Substitutions in a minibinder against a carboxypeptidase regulatory-like domain

The starting design was a helical minibinder of 71 residues, modelled against strands and loops of a carboxypeptidase regulatory-like domain-containing protein from Enterobacteriaceae. All structures and outcomes here were computed, and none was confirmed by experiment.

Target sequence: MAKRTGAAVVLIALLQSGCVAYHQTQPAVEGRLTDNGGKPVQGAEITLESNAPSVSTVSDRDGFFSFPNKYEWTFFLPIGPMDWIYRSTLRISAEGKTYEARLGGRFGGVYAADGEAYRVICTLPDASHSAPDAGICHPSALEK

Starting design: LDLYLLFMLYYLGELTRKEVDRIFEENGFSEKTRRRFLREYERYDNSPSGPELRESVRDSLERIYQEEKQQ

Here is the predicted structure of the unmutated complex.
């Protein structure tokens, strides 16, 4: 009785304080990878780094890759600033080289990144050029 | 013509709806095939992203293309 009552009281108190959230920690990503000549890059390892554990996939024959969104339960103590920073980055490994491309970010409350998704076109740089990390992937035009 | 490639380029915004329609006209595809293609788009857009969904849609579009060619 007392042990179950104590645990129930603690659980109710946590729910009432707002210390628990079910929020998006990983955006959905749909993309295509091509080389500098426009040829699709098959078999590249693409890693999505976000507020969830990193995940990897492999580009298909036509250069396409996909990541699902993720929602996670998060417990936090309501001590100090309650600001959340969300960042998403692709790491692309192809032809023995590694490239990074920032997709975007959100700053705000715990739900600031809910519904965030990316559709991107990524082009491997020319070997003779130095490109910024954010320069190899561009948002696609999503007009219908 | 690769319907999967066309589909993913359209989904990613690299092709407009007008360009997709022109490609369908140029290849003589039936209105039935066009409706099925657009139905797959709606299914894709309303489903969780991932390689499994993308491969499922690829398989469906390949079947649609083969059925069109048999007419």
């Amino acid at each position: 009785m007392a042990k179950r009552t104590g645990a129930a009281v603690v659980l109710i108190a946590l729910l009432q304080s707002g210390c628990v959230a079910y929020h998006q920690t990983q955006p959905a990503v749909e993309g295509r990878l091509t080389d500098n000549g426009g040829k699709p890059v098959q078999g590249a390892e693409i890693t999505l780094e976000s507020n969830a554990p990193s995940v990897s996939t492999v580009s298909d024959r036509d250069g396409f890759f996909s990541f699902p969104n993720k929602y996670e339960w998060t417990f936090f103590l309501p001590i100090g600033p309650m600001d959340w920073i969300y960042r998403s980055t692709l790491r692309i490994s192809a032809e023995g080289k590694t490239y990074e491309a920032r997709l975007g970010g959100r700053f705000g409350g715990v739900y600031a990144a809910d519904g965030e998704a990316y559709r991107v076109i990524c082009t491997l740089p020319d070997a003779s050029h130095s490109a910024p990390d954010a320069g190899i992937c561009h948002p696609s035009a999503l007009e219908k | 013509l690769d319907l999967y490639l066309l589909f993913m380029l359209y989904y990613l915004g690299e092709l407009t709806r007008k360009e997709v329609d022109r490609i369908f006209e140029e290849n003589g595809f039936s209105e039935k095939t066009r409706r099925r293609f657009l139905r797959e788009y709606e299914r894709y857009d309303n489903s969780p992203s991932g390689p499994e969904l993308r491969e499922s849609v690829r398989d469906s579009l390949e079947r649609i293309y083969q059925e069109e060619k048999q007419q």

The binder's first helix laid Tyr4, Leu5, Met8 and Leu12 against target Phe64, while Tyr11 rested on target Glu30 and Arg119. Binder Tyr44 and Ser49 hydrogen-bonded to that same glutamate. Salt bridges joined binder Asp45 to target Arg119 and binder Arg54 to target Asp60. Each candidate carried substitutions in the baseline, the best binder up to that point.

1. With L5Y and R54I, computed binding went down sharply, and the starting design remained the baseline. Binder Leu5 had rested on target Phe64. Arg54, in the binder's fourth helix, had paired with target Asp60, lain along Phe64 and Phe65, and hydrogen-bonded to Ser66. Isoleucine cannot make those polar interactions, a plausible cost, although the candidate had no reliable pose to inspect.

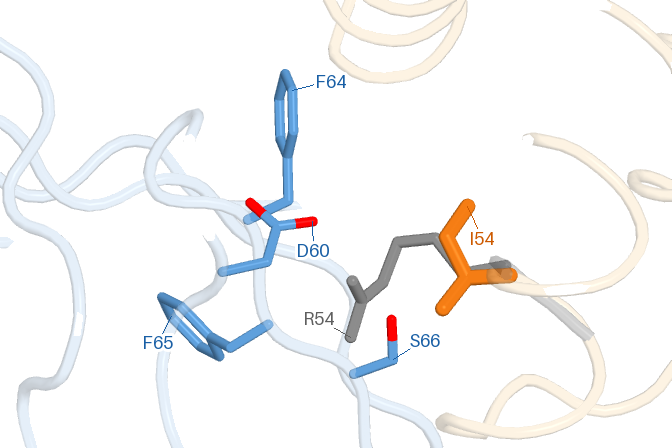
R54I overlaid on the baseline pose, with the old side chain gray, the new one orange, and target Asp60, Phe64, Phe65 and Ser66 blue. Dashes in these pictures mark polar contacts in a single prediction; only those that persist from model to model count as bonds in the text.

2. L5K and G13R sent computed binding up. In the first helix, Lys5 gave up leucine's contact with target Phe64 and sat near the like-charged target Arg32. In the following loop, Gly13 had only grazed the target, whereas Arg13 lay against target Arg119, Ser140 and Leu142. Binder Thr16 also gained contact with target Lys144. The added packing may have outweighed the repulsion at both new side chains, but neither substitution was tested alone. Both entered the baseline.

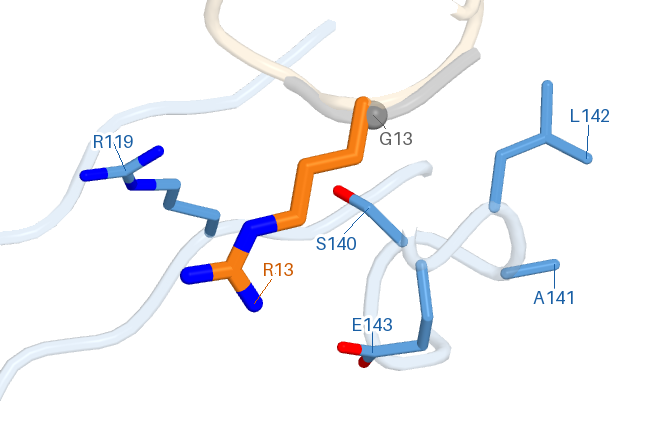
G13R beside target Arg119, Ser140, Ala141 and Leu142.

3. After R13E, S49Q and R54K, computed binding fell steeply, and the candidate was dropped without a dependable pose. The substitutions altered the loop packing at position 13, the serine bonded to target Glu30 and the arginine paired with target Asp60. Lysine keeps that positive charge but lacks arginine's flat, hydrogen-bonding head, which may have contributed.

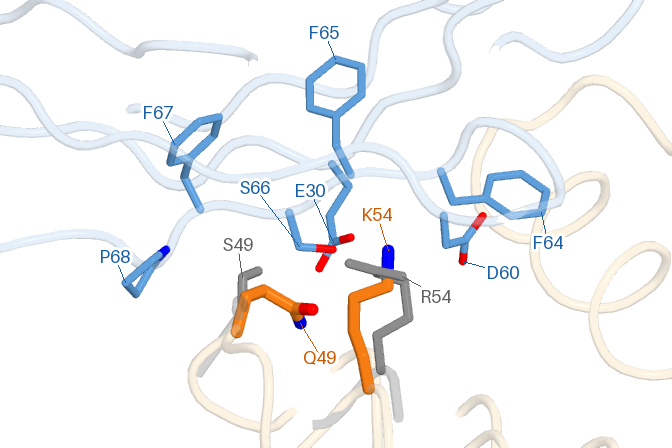
R54K and S49Q overlaid on the baseline pose near target Glu30, Asp60, Phe64 and Ser66.

4. The candidate with M8F, Y11H and R58H showed a large drop in computed binding and was set aside. Binder Phe8 still touched target Phe64. His11 kept the packing and backbone bond at its position, but traded tyrosine's side-chain hydrogen bond to target Arg119 for one to Glu30. Position 58 had no lasting contact before or after. Binder Arg54 lost its packing against target Phe64, which suggests that the bulkier Phe8 may have crowded it.

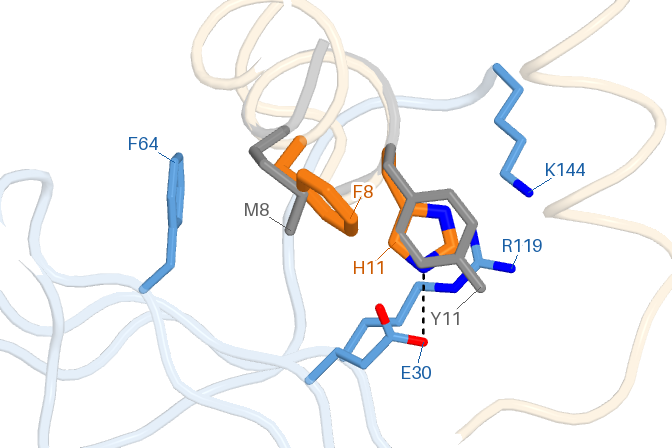
Y11H and M8F with target Glu30, Phe64 and Arg119.

5. Y4A with K5E took computed binding far down, so neither was kept. Binder Tyr4 had hydrogen-bonded to target Asp60 and leaned on Phe64, and alanine did neither. Glu5 gained a salt bridge to target Arg32 and contact with Phe64, but came near the acidic target Asp62. The new contacts apparently could not offset the missing tyrosine, the repulsion or both.

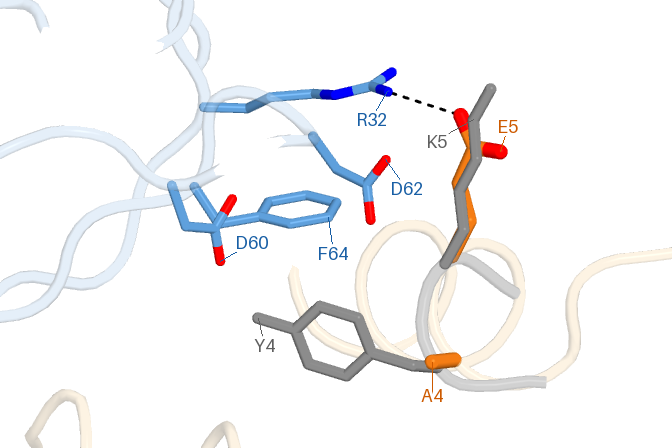
K5E and Y4A with target Arg32, Asp60, Asp62 and Phe64.

6. Under Y4T and S49T, computed binding went down heavily, and the baseline stood. Thr4 lost tyrosine's contacts, and Thr49, in a binder loop, merely brushed target Glu30 where serine had bonded to it. The binder shifted, gaining a salt bridge from Lys5 to target Asp62 but losing hydrogen bonds from Tyr44 to target Glu30 and from Leu12 to target Ser140. Threonine may have been too short at position 4 and too bulky at 49.

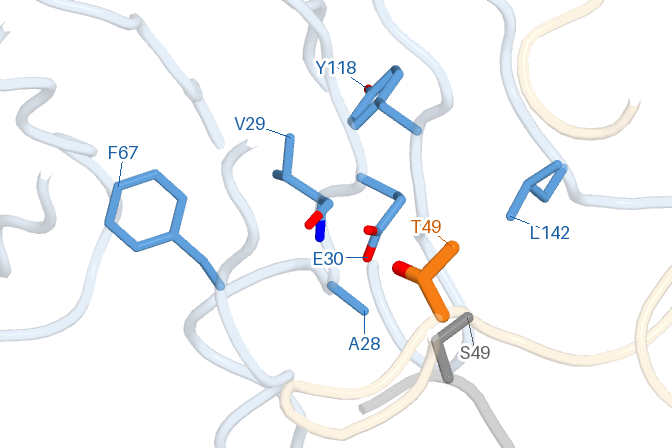
S49T near target Ala28, Glu30 and Leu142, with the old binder overlaid on the new pose.

7. Combining M8W, R13L and R58Y lowered computed binding greatly, and none was retained. No trustworthy pose emerged. Tryptophan may have been too large for methionine's place against target Phe64, and leucine may not have reproduced the reach of binder Arg13. Binder Arg58 had no stable contact to lose.

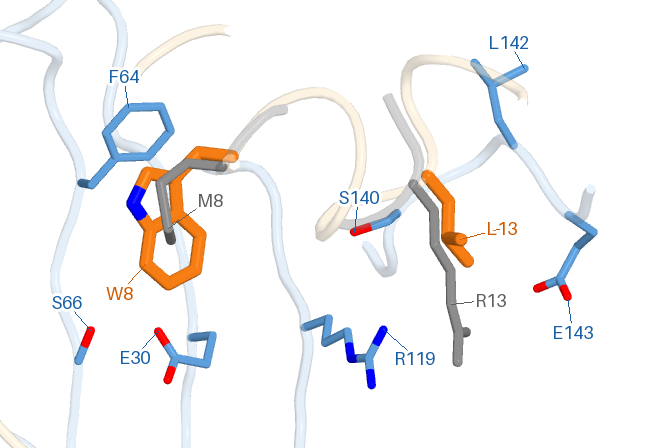
R13L and M8W overlaid on the baseline pose near target Phe64, Arg119, Ser140 and Leu142.

8. For M8I, L9W and R54Y, computed binding went far down, leaving the baseline unchanged. Binder Met8 and Leu9 had both touched target Phe64, with Leu9 also meeting Arg32. The new side chains changed the shape of this helix face, and tyrosine could not replace the salt bridge to target Asp60. The candidate could not be placed reliably, so these explanations remained inferences.

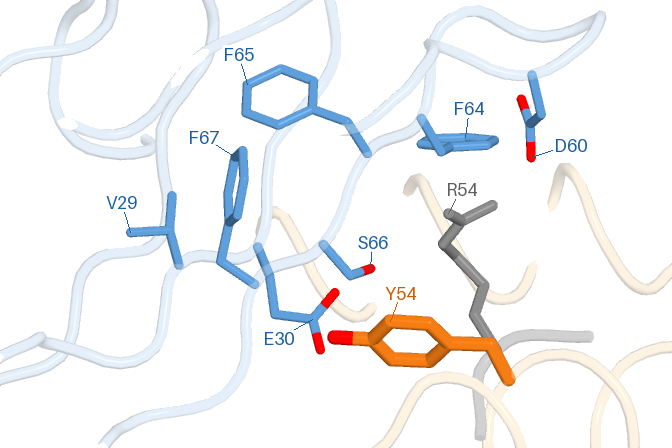
R54Y overlaid on the baseline pose near target Asp60, Phe64, Phe65 and Ser66.

9. M8S and E62H brought a steep fall in computed binding and were discarded. Ser8 still touched target Phe64, though serine offers little nonpolar surface. In the fourth helix, His62 lost the salt bridge that binder Glu62 had made with target Arg61. Binder Tyr4 also came away from target Asp60 and Phe64, and a new salt bridge from binder Arg54 to target Glu30 evidently did not compensate.

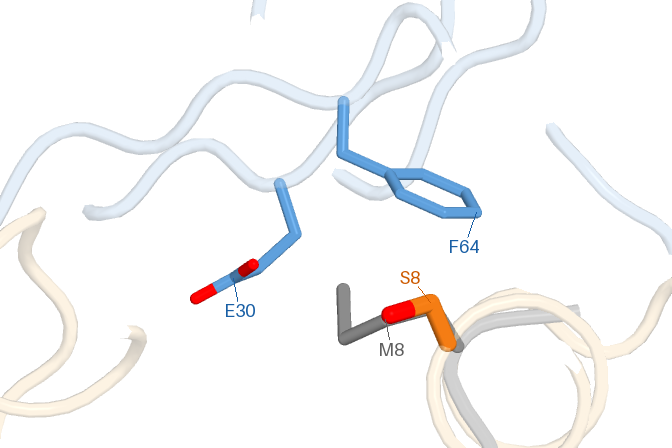
M8S beside target Glu30 and Phe64.

10. With R17H and R54A, computed binding dropped sharply, and the baseline was kept. Arg17, in the binder's second helix, had only skimmed target Lys144, whereas Arg54 had engaged target Asp60 and the strand from Phe64 to Ser66. Truncating Arg54 seemed the likelier cause, although there was no credible pose to check.

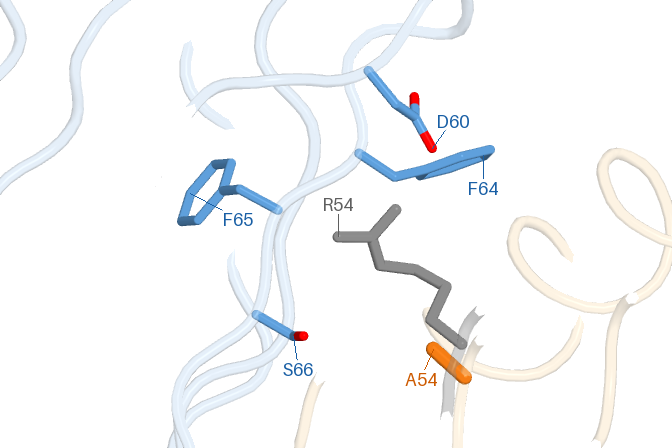
R54A with target Asp60, Phe64, Phe65 and Ser66.

11. Y11F, S49E and S60T drove computed binding down by a wide margin and were not carried forward. Phe11 kept tyrosine's packing and backbone bond but lost the side-chain hydrogen bond to target Arg119. Glu49 no longer contacted target Glu30, perhaps because the two acids repelled each other. Binder position 60 stayed off the interface. The pose shifted, and binder Tyr4 lost its hold on target Asp60 and Phe64.

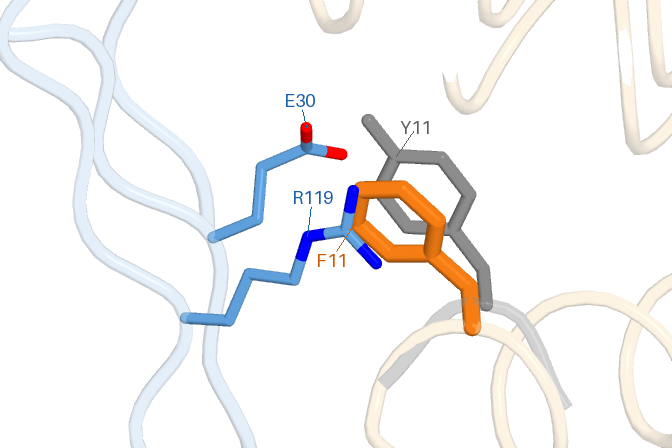
Y11F beside target Glu30 and Arg119.

12. The pair D2V and R54D sent computed binding far down, with no reliable pose, and was rejected. Asp2, in the binder's opening loop, had formed a salt bridge with target Arg61 while lying near target Asp62. Valine removed that charge. Aspartate at position 54 would have faced target Asp60, probably turning attraction into repulsion.

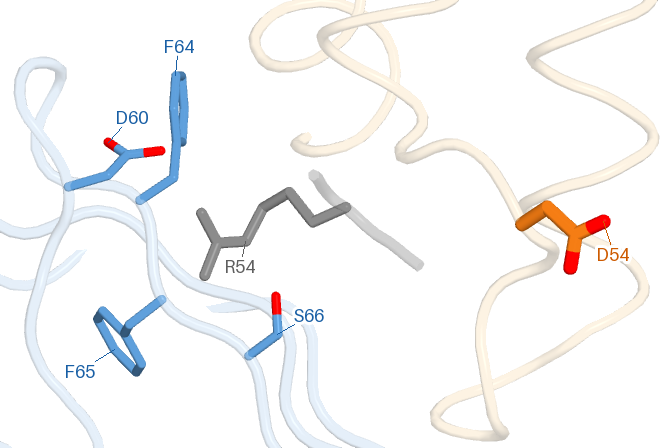
R54D overlaid on the baseline pose near target Asp60, Phe64, Phe65 and Ser66.

13. Following R13A, E14Y and R58Y, computed binding went down steeply, and the baseline held. Alanine shortened the side chain that had reached target Arg119, Ser140 and Leu142, and tyrosine put a ring where binder Glu14 had met target Ile121. Position 58 had made no lasting contact. Either loop substitution could have mattered, but the candidate's placement was too uncertain to tell.

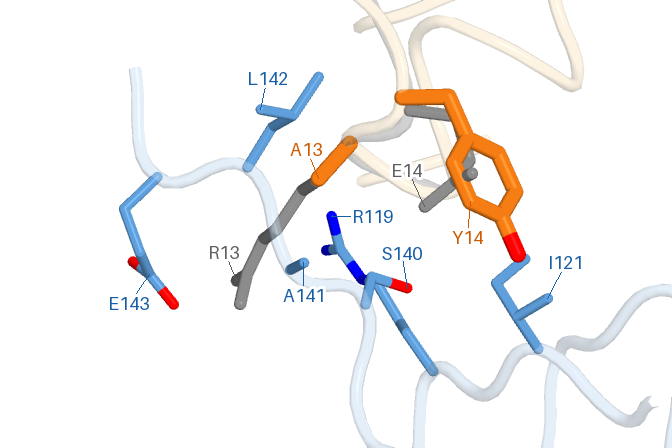
R13A and E14Y overlaid on the baseline pose near target Arg119, Ile121, Ser140 and Leu142.

14. With D2R, Y11F and V57S, computed binding went up, and all three joined the baseline. Position 2 switched partners, as Arg2 formed a salt bridge with target Asp62 and now faced a like charge in target Arg61. Phe11 kept its packing on target Glu30 and Arg119 and its backbone bond to the latter, so the hydroxyl appeared dispensable here. Position 57 had no persistent contact, and binder Thr16 lost touch with target Lys144. The charge swap may have helped, but the contacts did not clearly explain the gain.

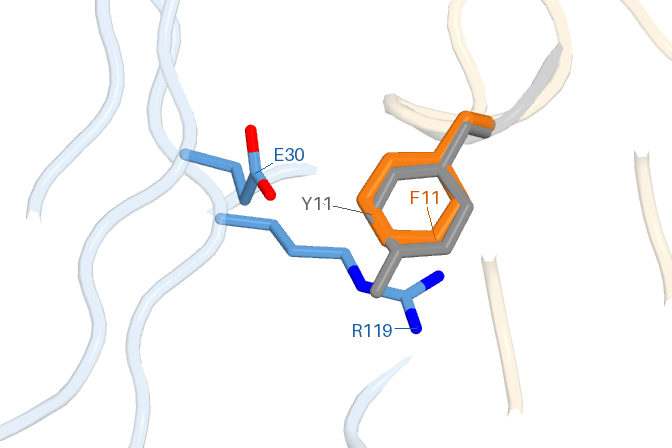
Y11F with target Glu30 and Arg119.

15. R2K and R13L produced a large fall in computed binding and were left behind. Lysine preserved the charge that had paired with target Asp62, while leucine replaced the arginine lying against target Arg119 and Leu142. As with each earlier replacement of binder Arg13, no convincing pose was found. That pattern pointed to position 13 without isolating it, and the starting design had managed with glycine there.

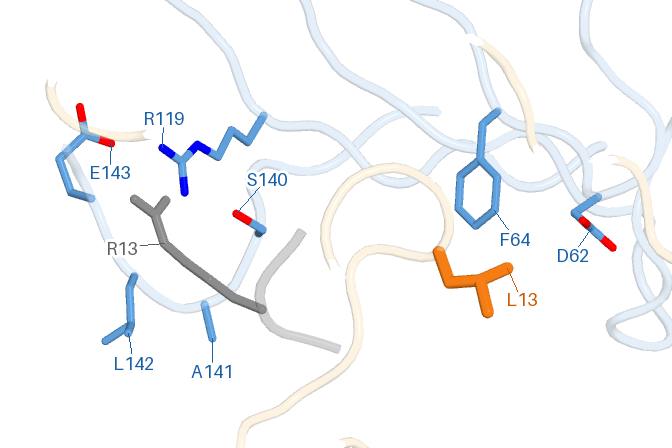
R13L overlaid on the baseline pose near target Arg119, Ser140 and Leu142.

16. When L9S was paired with S49T, computed binding went far down, and the baseline stayed. Serine probably gave up leucine's nonpolar contact with target Arg32 and Phe64. Thr49 may again have lost the hydrogen bond to target Glu30, as in candidate 6, though no pose was firm enough to show it.

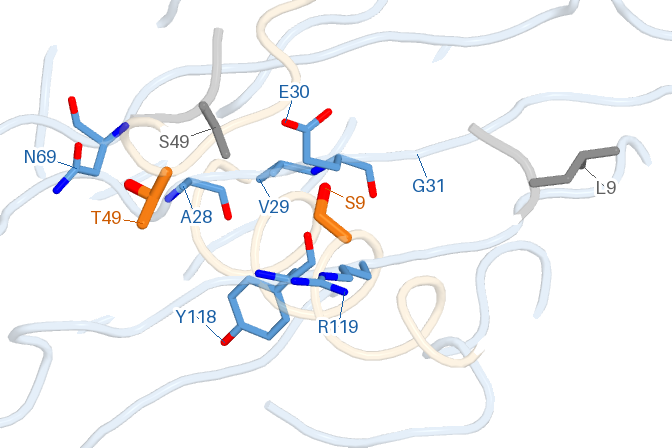
S49T and L9S overlaid on the baseline pose near target Ala28, Val29, Glu30 and Gly31.

17. Together, M8S, D45Y and G50E pushed computed binding sharply down and were not adopted. They shrank a side chain facing target Phe64, removed the third-helix acid paired with target Arg119, and put an acid at a loop glycine that had grazed target Glu30. Any of these could have hurt, and the binder found no dependable position.

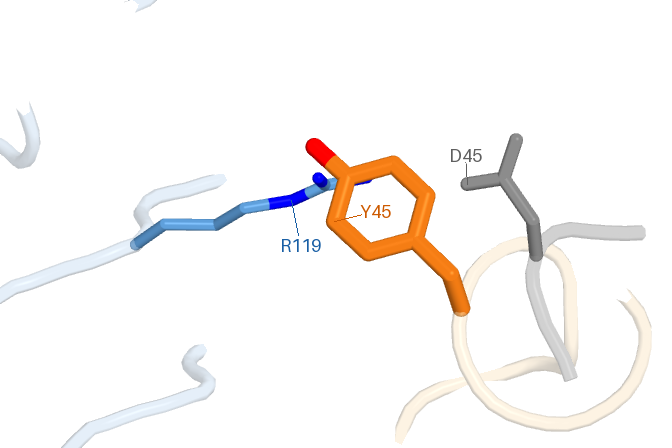
D45Y overlaid on the baseline pose beside target Arg119.

The best design overall was candidate 14, which carried D2R, L5K, Y11F, G13R and V57S. Its computed binding was far above that of the starting design, and its interface was predicted with confidence.

Final design: LRLYKLFMLYFLRELTRKEVDRIFEENGFSEKTRRRFLREYERYDNSPSGPELRESSRDSLERIYQEEKQQ

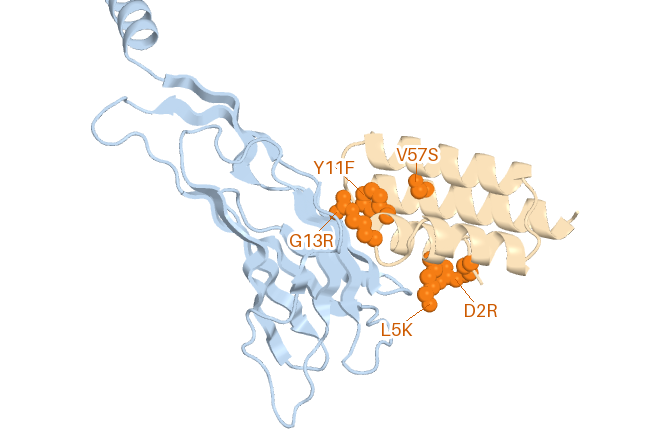
The whole final complex, with the target pale blue, the binder pale orange and the side chains that differ from the start as orange spheres.

Because substitutions always came in groups, the preferences at single positions are inferred. The predictions favored a binder that covered target Phe64 with Tyr4 and the medium-sized nonpolar side chains of Met8, Leu9 and Leu12, with Tyr4 also bonding to target Asp60. They favored arginine at position 54, where one side chain supplied a salt bridge, packing and a hydrogen bond. Target Glu30 was best met by hydrogen bonds from binder Tyr44 and the small Ser49. Target Arg119 was best met by binder Asp45, a phenylalanine or tyrosine ring at 11 and the long Arg13. Position 2 could form a salt bridge with either charge, and position 5 accepted lysine. The predictions disfavored candidates that replaced binder Arg54, even with lysine, or replaced Arg13, shortened Tyr4, reshaped Met8 or Leu9, or put larger or acidic side chains into the loop at positions 49 and 50.